The target is human Regulator of MON1-CCZ1 complex, specifically its Mic1 domain.

Target sequence: KKEMPHKFVIAVLMEYIRSLNQFQIAVQHYLHELVIKTLVQHNLFYMLHQFLQYHVLSDSKPLACLLLSLESFYPPAHQLSLDMLKRLSTANDEIVEVLLSKHQVLAALRFIRGIGGHDNISARKFLDAAKQTEDNMLFYTIFRFFEQRNQRLRGSPNFTPGEHCEE

Starting nanobody, numbered sequentially along the chain: QVQLQESGGGLVQPGGSLRLSCAASGFPIISYVMSWVRQAPGEGREWVSYIIVLSGETYYADSVKGRFTIARDNVKNTLYLLMDSLKSDDTAVYYCARNLFFLLGGIPLSDIDVWGQGTQVTVSS

Every structure and binding outcome here comes from prediction, and nothing was measured.

The first step changes the binder's L to F at position 54 and L to E at position 100. L54, in CDR2, rests against the target's C65, L85 and E94, while L100, in CDR3, touches target F73 and makes a backbone hydrogen bond to S69. The result is a far poorer predicted binder. It has no reliable placement on the target. Either a bulkier ring or a charge in place of a greasy contact could be responsible.

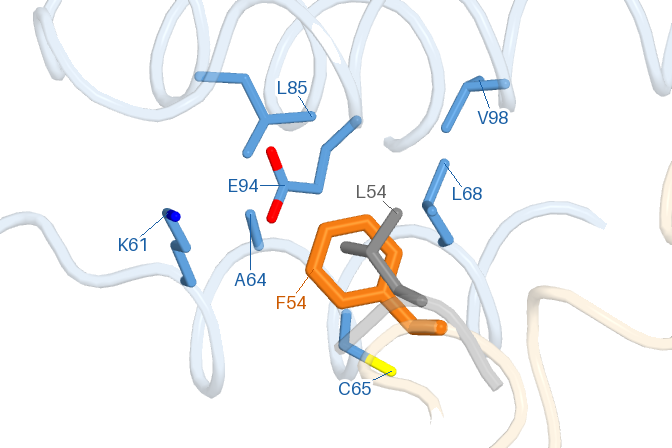
L to F at position 54 among target residues including C65, L85, E94 and V98, with the old side chain gray, the new one orange and the target blue. In every panel, a dashed line is a polar contact in that particular model; the discussion ignores those that don't recur across predictions.

Working again from the starting design, step two changes F to Y at position 101 and D to W at position 111. F101 lies against target K37, L66 and L70, and D111 forms a salt bridge with that same lysine. The pair is predicted to be strongly deleterious. No trustworthy pose emerges, perhaps because a charge pair is lost or because a hydroxyl lands beside leucines.

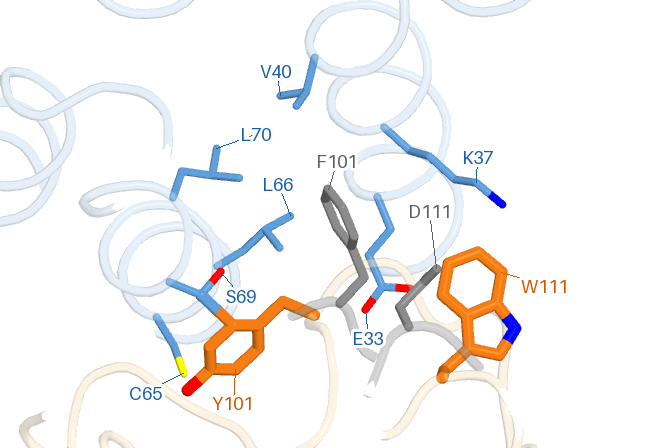
F to Y at position 101 and D to W at position 111, near target E33, K37, L66 and L70.

Step three changes I to L at position 52, S to T at position 55 and P to L at position 108. I52 only grazes target C65, and the other two have no lasting contact. This set is computed to be favorable and becomes the current lead. L52 now sits against target P62 and C65, T55 meets K61 and E94, and L108 brushes K37. Binder L54 also picks up target V98 as I30 lets go of it, and F102 gains target P62 and a backbone hydrogen bond to H29. A snugger CDR2 is a plausible reason, though no single change can take the credit.

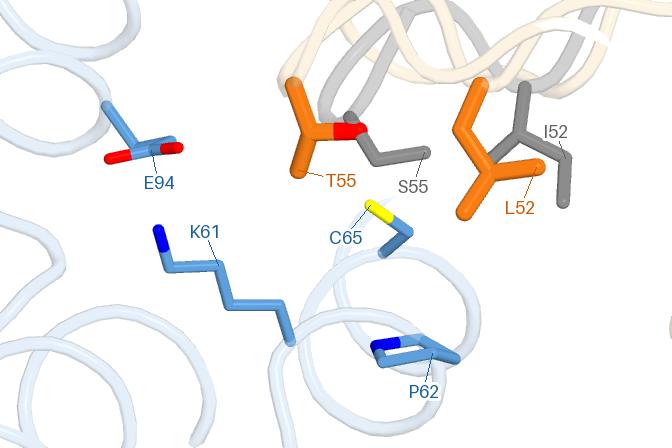
S to T at position 55 and I to L at position 52, beside target K61, P62, C65 and E94.

Step four combines T to S at position 55, N to T at position 99, L to P at position 104 and D to A at position 113. T55 touches target K61 and E94, L104 touches H29 and P62, and the others have no regular partner. The combination is predicted to be harmful, though with some doubt, and is dropped. S55 keeps only K61, and the other new residues make no steady contact. Binder L52 loses target C65, while L100 packs more widely and the backbone hydrogen bonds to target S69 disappear. Threonine's extra methyl group may help seat CDR2.

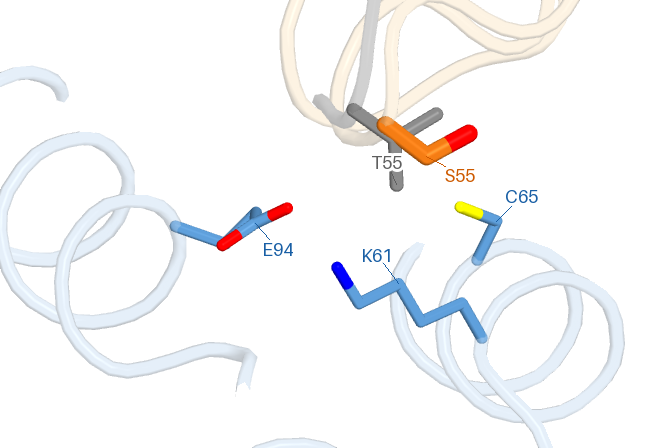
T to S at position 55, with target K61, C65 and E94.

Next come S to L at position 31, Y to W at position 32, E to L at position 57 and F to L at position 101. In CDR1, S31 touches target L68 and shares a backbone hydrogen bond with S69, which Y32 also contacts. E57 skims target P62, and F101 lies on E33, K37 and L66. These changes are computed to be highly unfavorable. With no dependable pose, crowding in CDR1 and the loss of the ring at 101 are only possible explanations.

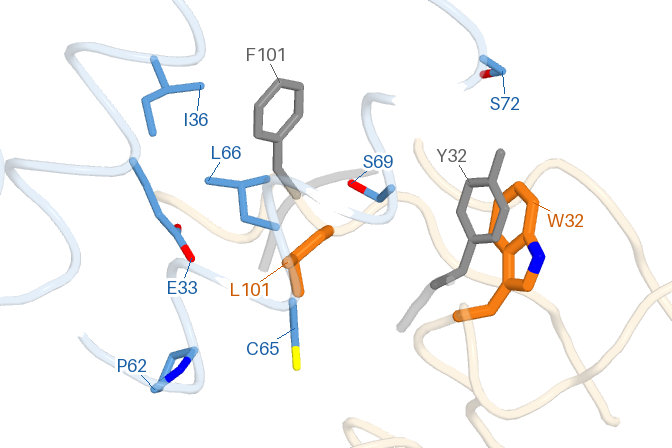
F to L at position 101 and Y to W at position 32, near target E33, L66 and S69.

Step six changes Y to K at position 32, L to P at position 104, I to V at position 107 and D to E at position 113. Y32 leans on target S69 and L104 on H29 and P62, while I107 and D113 have no stable contact. This is a better predicted binder, and all four changes carry forward. K32 just reaches target S69, E113 grazes F73, and P104 and V107 have no steady partner. Binder L100 gains packing against target S69 and L70, although backbone hydrogen bonds to S69 and H29 are lost. A similar shift around L100 appeared in step four, so the contacts do not clearly explain the gain.

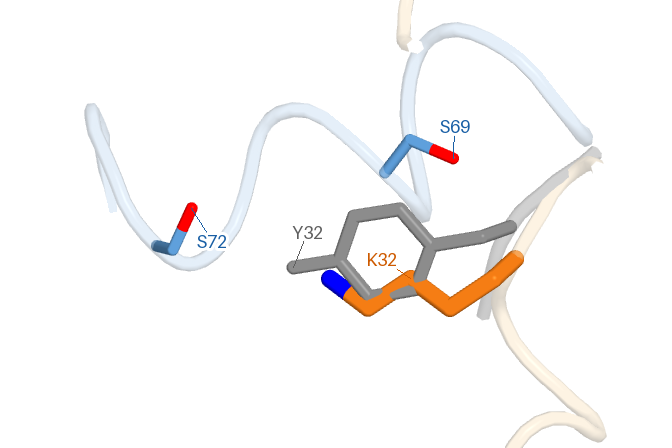
Y to K at position 32, beside target S69 and S72.

In step seven the changes are P to T at position 28 and N to V at position 99, neither of which steadily touches the target in the current lead. The pair is predicted to be slightly beneficial and is kept. T28 remains without a partner, and V99 makes a glancing contact with target S69. Any benefit may be indirect, through the shape of the loops.

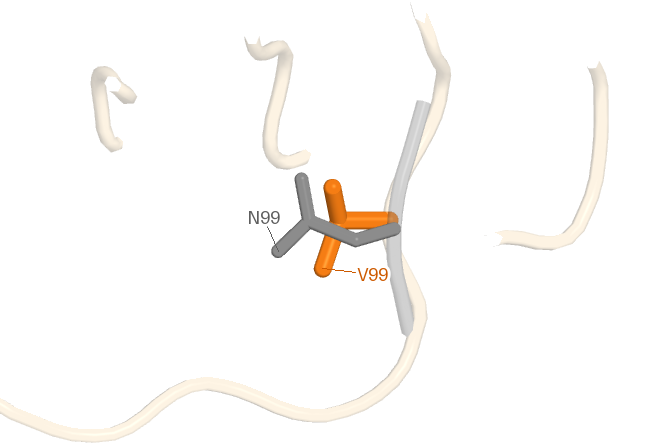
N to V at position 99, with no target residue near enough to draw.

Step eight changes L to K at position 54 and T to H at position 55. L54 is nestled against target C65, E94 and V98, and T55 against K61. Together they are predicted to be very harmful. The binder can no longer be placed with confidence. Lysine might in principle pair with target E94, but C65 and V98 probably suit a nonpolar neighbor, and histidine may be too bulky next door.

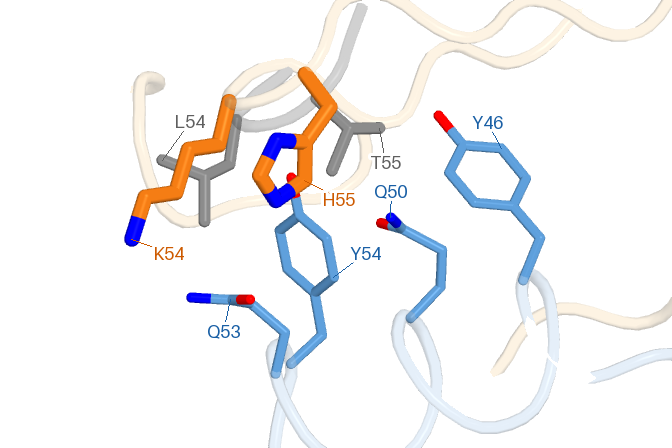
L to K at position 54 and T to H at position 55, with the old binder overlaid on the new pose near target Y46, Q50, Q53 and Y54.

Step nine pairs T to S at position 55 with L to M at position 100. T55 contacts target K61, and L100 covers S69, L70 and F73. The variant is a much poorer predicted binder. M100 keeps L70 and F73 and makes a backbone hydrogen bond to S69, but S55 only skims target C65 and E94. Binder L52 loses target P62 and C65, and F102 loses P62 as well. The looser CDR2 echoes step four and again suggests a role for threonine, although methionine may share the blame.

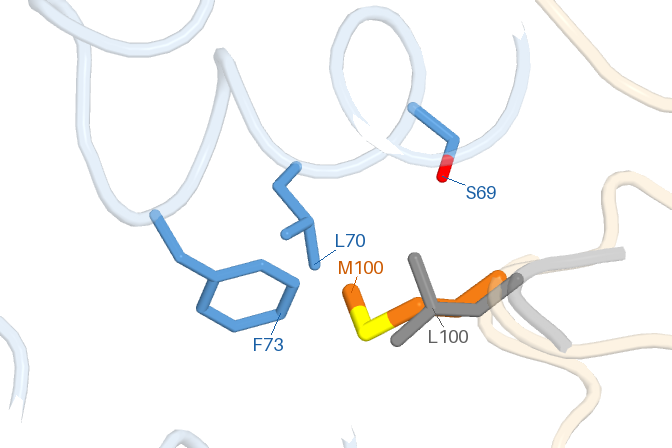
L to M at position 100, with target S69, L70 and F73.

Step ten works in CDR1, changing I to G at position 30, K to T at position 32 and V to S at position 33. I30 rests on target E97, K32 lightly touches L68 and S69, and V33 grazes S69. The trio is computed to be very unfavorable. No convincing pose remains. Smaller side chains and a flexible glycine could cost the loop both contact surface and shape.

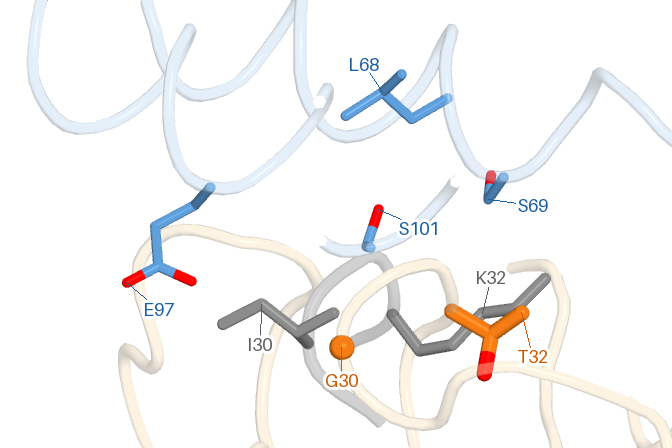
I to G at position 30 and K to T at position 32, near target L68, S69, E97 and S101.

Step eleven changes K to Y at position 32, L to I at position 52 and L to M at position 100. K32 brushes target L68 and S69, L52 sits on P62 and C65, and L100 on S69, L70 and F73. This set is predicted to be severely deleterious. Yet Y32 packs against S69, and I52 keeps both partners. M100 trades S69 and F73 for target L66, which binder F102 loses. Methionine may disturb the CDR3 fit, but neither step containing it tests it alone.

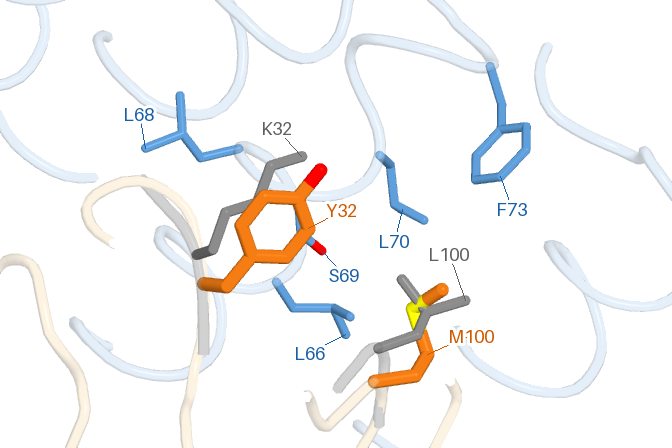
L to M at position 100 and K to Y at position 32, among target L66, S69, L70 and F73.

Step twelve brings T to D at position 55, L to Y at position 100 and L to I at position 103. T55 meets target K61, L100 spans S69, L70 and F73, and L103 lies against Y30. A far poorer predicted binder results. Its pose is too uncertain to show whether aspartate pairs with K61. Tyrosine may be too large for leucine's place, though any of the changes could contribute.

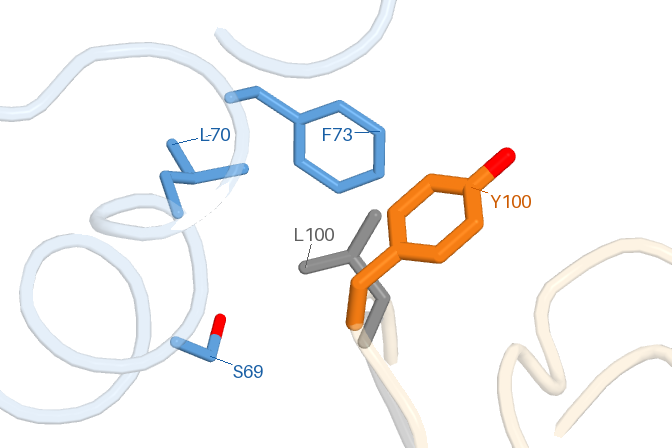
L to Y at position 100, beside target S69, L70 and F73.

Step thirteen changes S to H at position 31 and T to R at position 55, where the old residues touch target L68 and K61 respectively. These are predicted to be highly harmful. The model finds no reliable arrangement. Both replacements add bulk, and arginine would bring a positive charge close to the target's lysine.

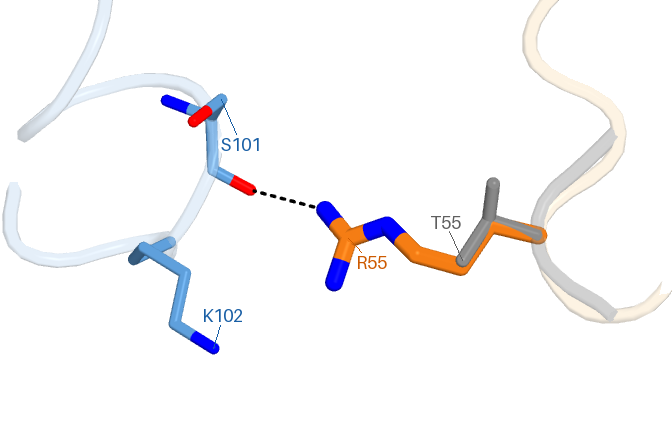
T to R at position 55, with the old binder overlaid on the new pose near target S101 and K102.

In step fourteen, S to V at position 31 accompanies D to N at position 111. S31 touches target L68, while D111 forms its salt bridge with K37 close to the like-charged target E33. The pair is computed to be unfavorable. V31 keeps L68 and adds target V98, and N111 holds K37 through a hydrogen bond. The salt bridge may be worth more than relief from E33, or valine may fit poorly despite its added contact.

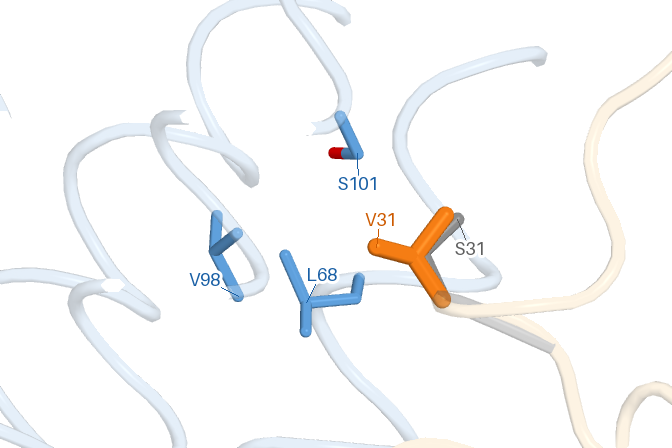
S to V at position 31, with target L68, V98 and S101.

Step fifteen changes I to Y at position 30 and L to M at position 108. I30 lies on target E97, and L108 just reaches K37. This is a slightly poorer predicted binder, so the current lead stands. Y30 meets target S101 instead, and M108 still grazes K37. Binder L54 gains target E97, and E113 settles against F73, so the contacts offer no clear reason for the small decline.

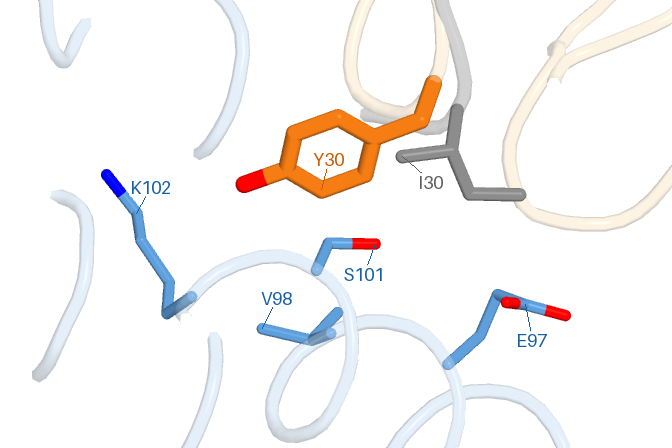
I to Y at position 30, near target E97, V98, S101 and K102.

The best design overall is the one from step seven, which also carries the changes from steps three and six. It is a far better predicted binder than the start, with a confidently modelled interface.

Final sequence: QVQLQESGGGLVQPGGSLRLSCAASGFTIISKVMSWVRQAPGEGREWVSYILVLTGETYYADSVKGRFTIARDNVKNTLYLLMDSLKSDDTAVYYCARVLFFLPGGVLLSDIEVWGQGTQVTVSS

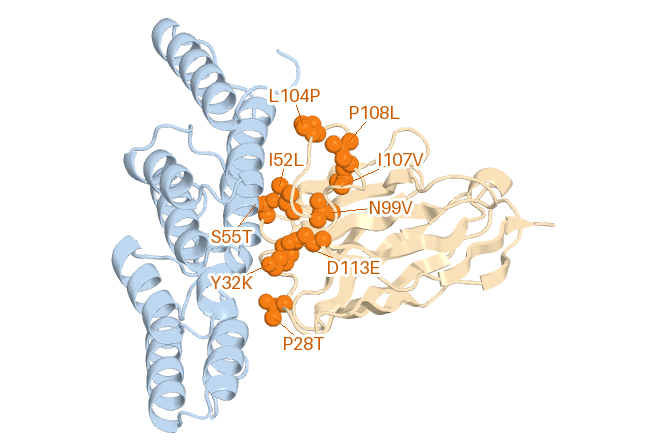
The whole final complex, with the target pale blue, the binder pale orange and side chains that differ from the start as orange spheres.

For this target, the predictions favor a hydrophobic stretch in CDR3. Binder L100 covers target S69, L70 and F73, the rings of F101 and F102 share target L66, and L103 rests on target Y30. Polar support comes from F102's backbone hydrogen bond to target E33 and from an acidic residue at binder position 111 facing K37. In CDR2, they favor leucines at 52 and 54 around target C65, with threonine at 55 beside target K61. In CDR1, they favor isoleucine at 30 against target E97 and a small serine at 31 against target L68.

The predictions argue against replacing binder L54, T55, L100 or F101, enlarging position 31, shrinking the other CDR1 side chains together, or removing the charge at 111. Each of these changes was tried alongside others, so the warnings are firmest where the pattern repeats, especially at positions 55 and 100.